Side-chain swaps in a nanobody designed against an Acetobacter CI repressor

The target was a CI repressor from Acetobacter, possibly a single domain of it. The site spanned helices and loops, mixing hydrophobic and charged residues.

Target sequence: MKTVHEIIAEMGGTRKAARLLSLPPSTVQSWKAKGRIPAERVLEIEAASGIDRACLRPDLFGDEQKVNEGIAA

Starting nanobody (VHH): EVQLVESGGGLVQAGGSLRLFCAASGFLIIEAWIAWLRQAPGKRREWVALILSDGGTNYADSVKDRFTISRDNAKNTVSLQMNSLKPEDTAIYFCARDYDDGGLLWGQGTQVTVSS

Modelled complex:
């Protein structure tokens, strides 16, 4: 299991990751601060880095099963 | 408060079609991505389709060319048109989005049962 910090480090650090994705470095830093990669970026990051989508967001693409608080009837 | 509510599930013969709906409240669907996921009995939840805020779509290989995700901004809903249904499509279907500081927000789910 990889943290957002580890994912960004694997991409070569904040500035390199931002360059690969054509984003400002501050946007990538915000993901690190939140501890979560936006679902909208997962497929793009997978393509740019080779890191599997299931590793990037296991709650969406992986084996994890989670029930968020806003689901109950 | 932010909520998602799935509807449109039911029992259908193999080869048939169903249309599922995901109604959003507390946010505008036009500015959000939405995914459909499903969970069959005894199996892990798997993603099915997603629609990005810019309108881009992506599908799991198992449903590609059979399922279509679309957004209705006037009704603040996302729908999943499911054609050529197979028994393996039997599952509870959920819509989901990113929730502020953690995890995914899910609806209660809607059951789809495809008989052979």
């Amino acid at each position: 299991m990889k943290t957002v910090h580890e994912i960004i480090a694997e991409m070569g650090g904040t500035r390199k990751a931002a360059r690969l994705l054509s984003l400002p470095p501050s946007t990538v830093q915000s993901w690190k601060a939140k501890g979560r990669i936006p679902a909208e970026r997962v497929l793009e990051i997978e393509a740019a880095s080779g890191i599997d989508r299931a590793c990037l967001r296991p709650d969406l693409f992986g084996d994890e099963q989670k029930v968020n608080e806003g689901i109950a009837a | 408060e932010v909520q998602l509510v799935e509807s449109g599930g039911g029992l259908v013969q193999a080869g048939g079609s169903l249309r599922l709906f995901c109604a959003a409240s507390g946010f505008l669907i036009i500015e959000a991505w939405i995914a459909w996921l499903r969970q069959a009995p005894g199996k892990r939840r798997e993603w099915v389709a997603l629609i990005l805020s810019d309108g881009g779509t992506n599908y799991a290989d198992s449903v590609k060319d059979r399922f279509t995700i679309s957004r209705d901004n006037a009704k603040n809903t996302v729908s999943l048109q499911m054609n050529s249904l197979k028994p393996e499509d039997t599952a509870i279907y959920f819509c989901a989005r990113d929730y502020d500081d953690g995890g995914l927000l899910w609806g209660q789910g809607t059951q789809v049962t495809v008989s052979s």

The structures and binding effects described here were predicted by a model, and none is an experimental result. Numbering is sequential along each chain, not by an antibody scheme. Each round applied swaps to the binder's baseline, meaning the best design so far.

1. Swapping W to I at position 33 and D to V at position 98 was disfavored by the calculation. In CDR1, W33 had rested on target A39, E40 and L60. In CDR3, D98 had formed salt bridges with target R36 and R57 and a hydrogen bond to the A39 backbone. The variant could not be placed reliably, perhaps because both ring and charge were gone.

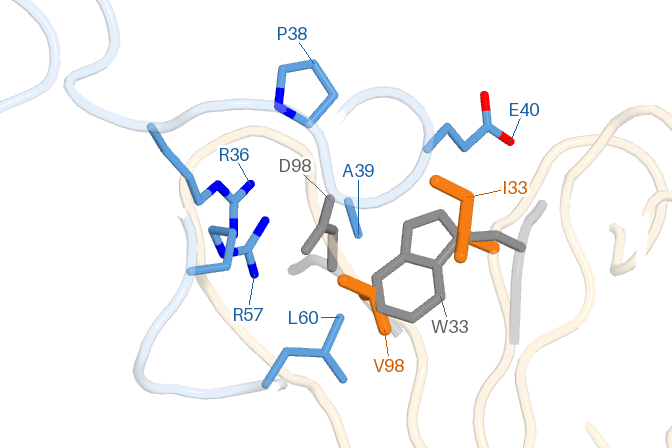
W to I at position 33 and D to V at position 98, overlaid on the earlier pose near target R36, A39, R57 and L60, with old side chains gray, new ones orange and target residues blue. These views use one predicted model apiece and draw its polar contacts as dashes; the text goes by what most predictions agree on, which may be fewer bonds.

2. With W to F at position 33, S to G at position 53 and G to Y at position 102, the design scored far above the start and became the baseline. F33 kept tryptophan's partners with a smaller ring, Y102 reached target I71, and binder L50 gained packing against target L43. Better packing may have outweighed the loss of polar links to target E40 and R36, though no swap was tested alone.

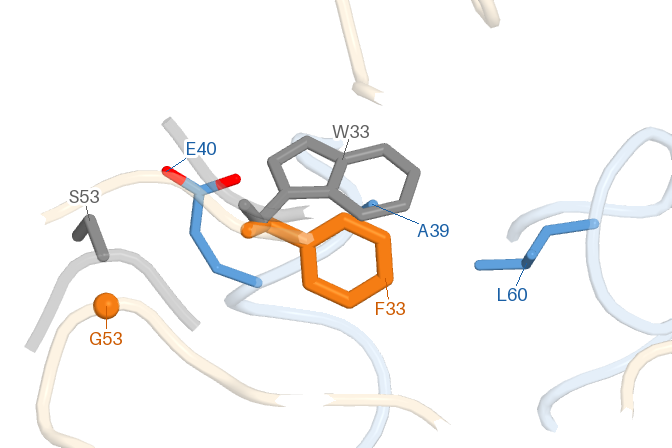
W to F at position 33 and S to G at position 53, with target A39, E40 and L60.

3. D to E at position 98, D to S at position 101 and L to I at position 104 gave an expected weaker binder. E98 preserved aspartate's contacts. However, S101 lost a backbone hydrogen bond to target R36, and the differently branched I104 held target L60 but not D59.

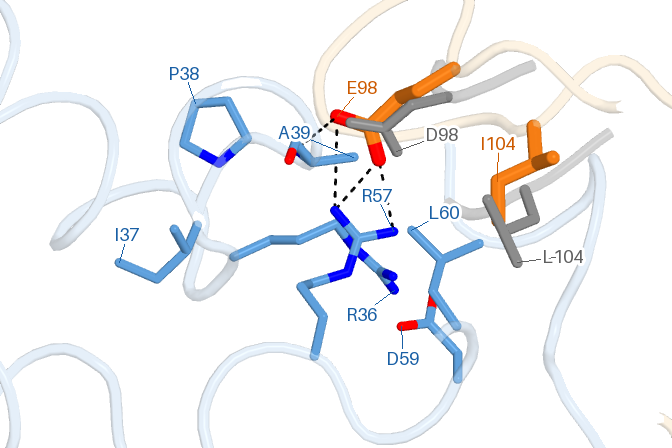
D to E at position 98 and L to I at position 104, with target A39, R57, D59 and L60.

4. Swapping D to Y at position 98, Y to L at position 99 and Y to H at position 102 was strongly disfavored. No dependable binding geometry emerged. A bulky, neutral tyrosine could not replace the salt bridge to target R57, which may have contributed.

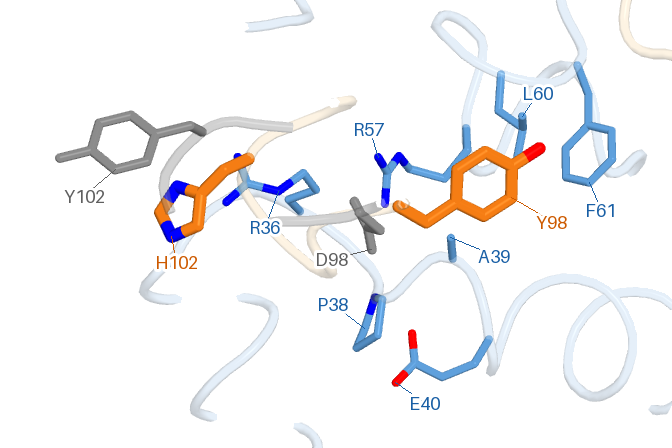
D to Y at position 98 and Y to H at position 102, overlaid on the earlier pose near target R36, A39 and R57.

5. L to I at position 50, D to N at position 98 and L to F at position 104 scored far below the baseline. The variant's placement was uncertain. Asparagine kept aspartate's size without its charge, while the other swaps reshaped side chains that had fitted against target L43, F61, D59 and L60.

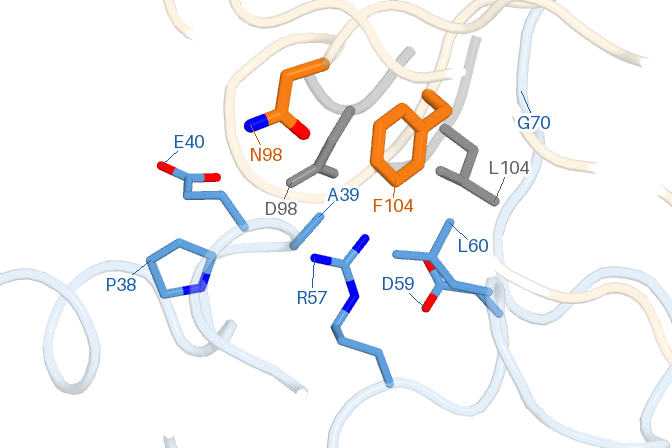
L to F at position 104 and D to N at position 98, with target A39, R57, D59 and L60.

6. After A to R at position 35 and D to S at position 101, a much weaker binder was expected. The complex could not be modelled with confidence. Binder A35 had only grazed target L60, and a long, charged arginine may have fitted poorly beside that hydrophobic residue.

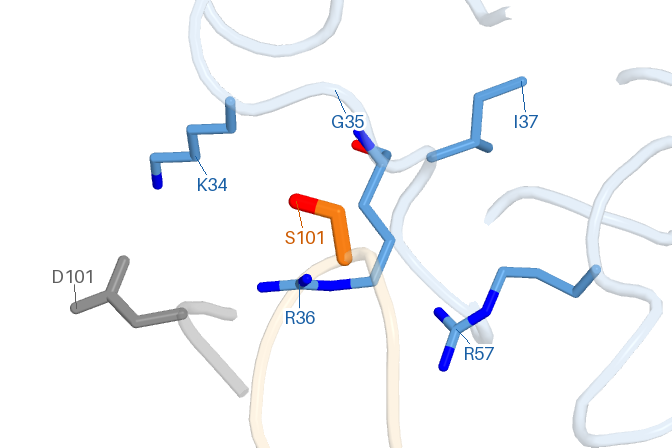
D to S at position 101, overlaid on the earlier pose near target K34 and R36.

7. D to S at position 98 with Y to D at position 99 scored below the baseline. Serine lost the bonds to target R57 and A39, and D99 found no lasting partner. The binder shifted, and new CDR3 contacts with target K34 and R36 apparently did not compensate.

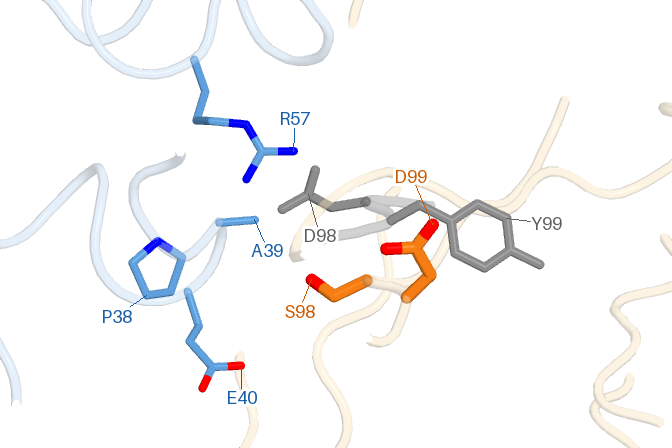
D to S at position 98 and Y to D at position 99, with target A39 and R57.

8. F to Y at position 33 and N to I at position 58 were heavily disfavored by the calculation. Y33 no longer lay against target E40. In CDR2, I58 reached target F61 but gave up a hydrogen bond to R53, and binder L50 lost target L43. The added hydroxyl, the missing polar link or both may have been costly.

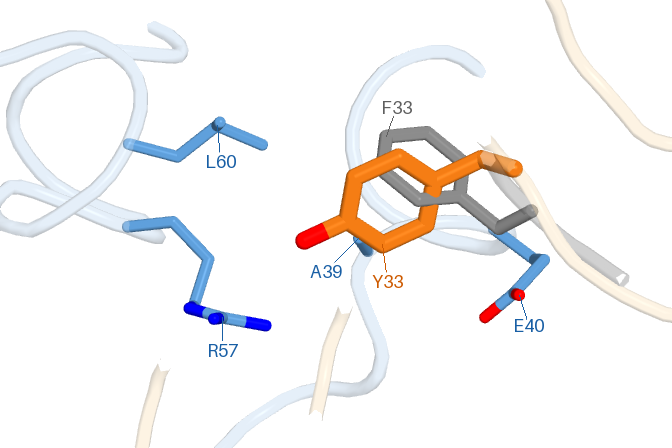
F to Y at position 33, with target A39, E40 and L60.

9. The round combining F to H at position 33, D to Y at position 101 and L to W at position 105 scored far below the baseline. H33 traded its packing for a hydrogen bond to target E40, Y101 exchanged target R36 for K34, and W105 spread over target N68, E69 and I71. The binder moved, bringing its D98 near target D59 and its D100 near target E40, where like charges probably repelled.

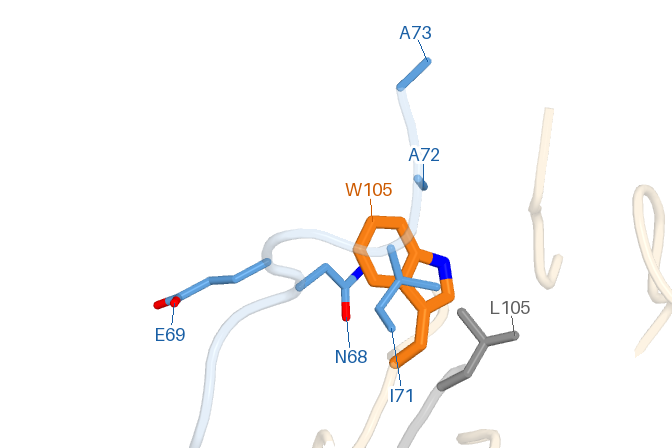
L to W at position 105, with target N68, E69 and I71.

10. F to I at position 33, L to A at position 52 and Y to G at position 102 were expected to weaken binding. I33 and A52 still met target E40, but I33 lost A39 and L60, suggesting that a ring covered this surface better. G102 lost target I71, and in the altered pose binder L50 left target L43 and F61.

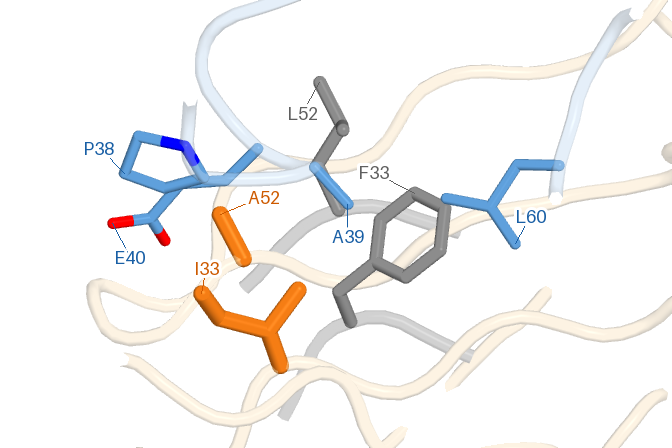
F to I at position 33 and L to A at position 52, with target A39, E40 and L60.

11. Swapping D to S at position 98 and D to E at position 101 was disfavored. S98 offered target R57 a hydrogen bond in place of a salt bridge and lost A39. E101 kept its charge but made no stable contact, so side-chain length may have mattered there.

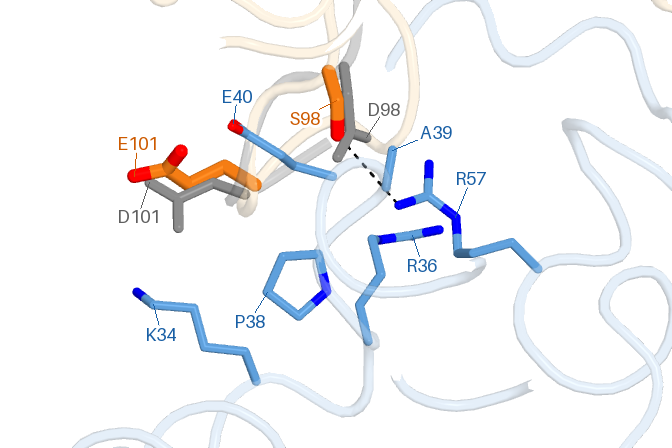
D to S at position 98 and D to E at position 101, with target K34, R36, A39 and R57.

12. N to D at position 58 and Y to V at position 99 were favored by the calculation and carried forward. D58 stayed against target L43 and turned the hydrogen bond with R53 into a salt bridge, a plausible source of the gain. V99, like tyrosine, only brushed target R36, while binder D101 gained packing against target K34.

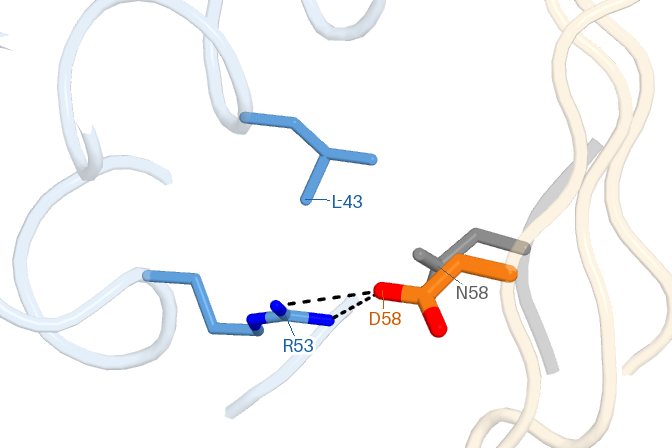
N to D at position 58, with target L43 and R53.

13. With D to L at position 98, D to Y at position 101 and L to I at position 104, the design was expected to be a much weaker binder. No trustworthy pose was found. The swaps removed acids that had paired with target R57 and K34, a likely part of the penalty.

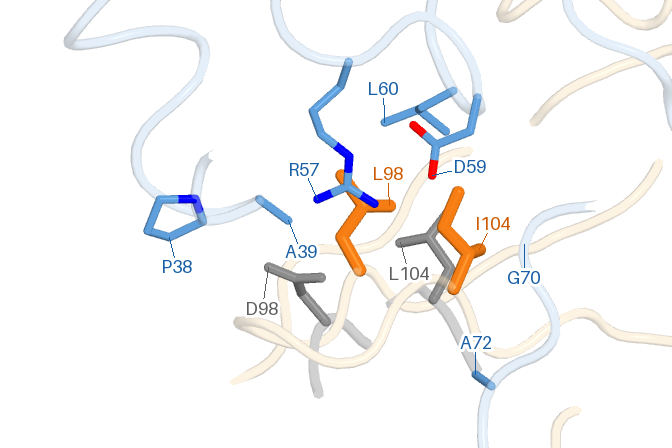
L to I at position 104 and D to L at position 98, with target A39, R57, D59 and L60.

14. G to S at position 53 and D to P at position 98 scored far below the baseline. S53 hydrogen-bonded to target E40, as the glycine backbone had in this baseline. Proline still touched target A39 but lost the polar bonds to it and R57, and the binder shifted, making position 98 the likelier cause.

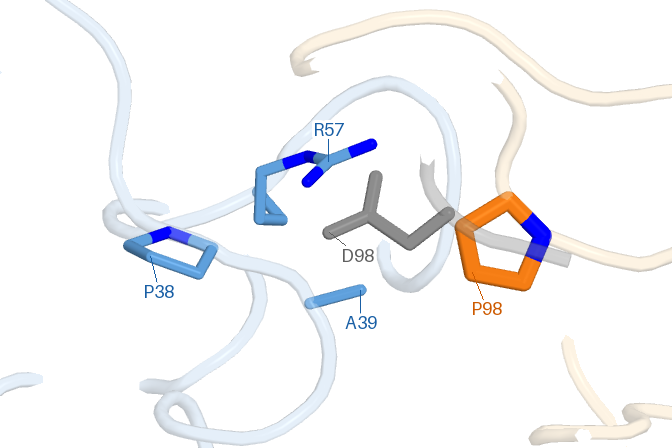
D to P at position 98, with target P38, A39 and R57.

15. Swapping D to P at position 100, Y to A at position 102 and G to N at position 103 was disfavored. P100 lost a salt bridge to target K34, and binder W47 left target L60 as the pose changed. New bonds from binder A102 and D98 to target R36 seemed insufficient, possibly because adding proline and removing glycine constrained the loop.

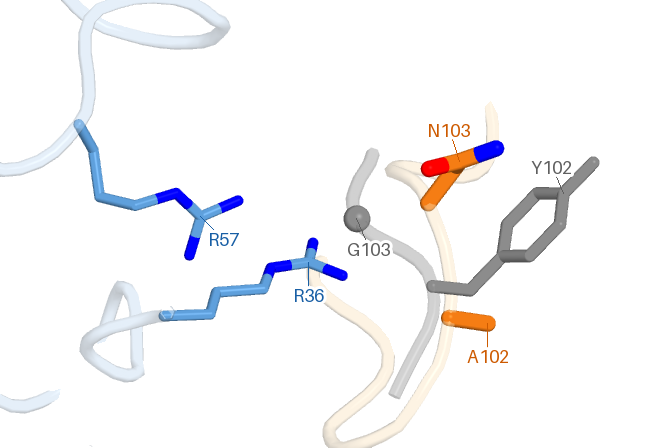
Y to A at position 102 and G to N at position 103, with target R36 and R57.

16. I to V at position 29, G to R at position 56 and V to D at position 99 scored above the baseline and were kept. None of these residues engaged the target firmly, so their own contacts did not explain the gain. Binder D100 and D101 gained backbone hydrogen bonds to target R36 while losing some contact with K34, suggesting an indirect effect on CDR3.

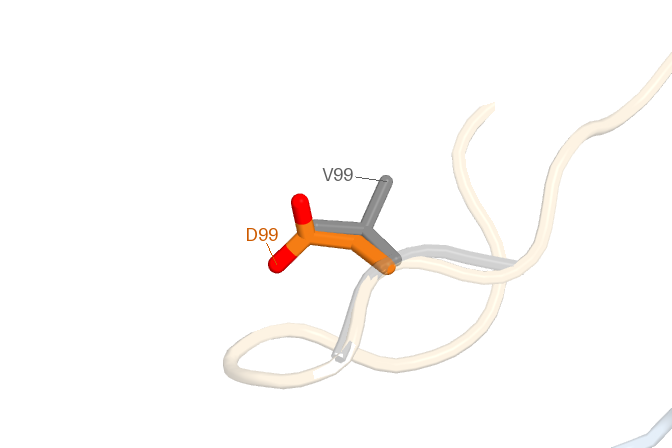
V to D at position 99, with no target residue close enough to be drawn.

The design from round 16 was the best overall, scoring far above the start with a confidently predicted interface. It differed from the start in carrying V29, F33, G53, R56, D58, D99 and Y102.

Final nanobody: EVQLVESGGGLVQAGGSLRLFCAASGFLVIEAFIAWLRQAPGKRREWVALILGDGRTDYADSVKDRFTISRDNAKNTVSLQMNSLKPEDTAIYFCARDDDDYGLLWGQGTQVTVSS

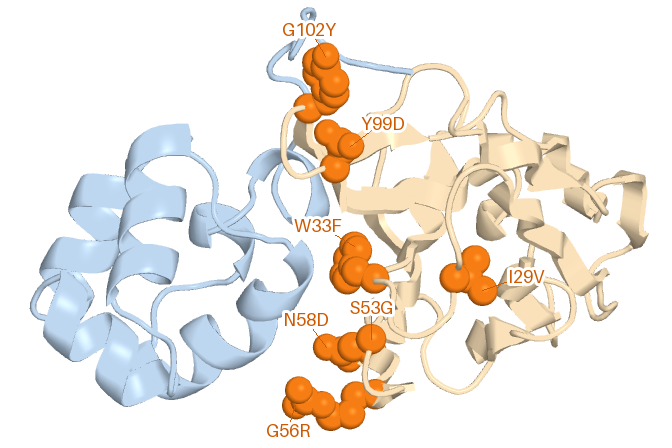
The whole final complex, with the target pale blue, the binder pale orange and side chains that differ from the start as orange spheres.

Against this target, the predictions favored hydrophobic packing flanked by acids. Binder F33 covered target A39 and L60, and designs replacing it with isoleucine, histidine or tyrosine scored lower. Binder W47, L50 and L104 supplied aromatic and leucine side chains over target L60 and F61. Binder L52 and the G53 backbone met target E40, while framework R44, never varied, bonded to the backbone of target D63.

The target's basic residues were best matched by aspartates: binder D98 at target R57 and the A39 backbone, D58 at R53, and D101 at K34, with the CDR3 backbone holding target R36. Every round that replaced D98 was disfavored, even with glutamate, although other swaps always accompanied it. The predictions thus favored keeping these short acids and the phenylalanine ring, and avoiding proline in CDR3, a large charged residue at position 35, and poses that brought binder acids near target E40 or D59.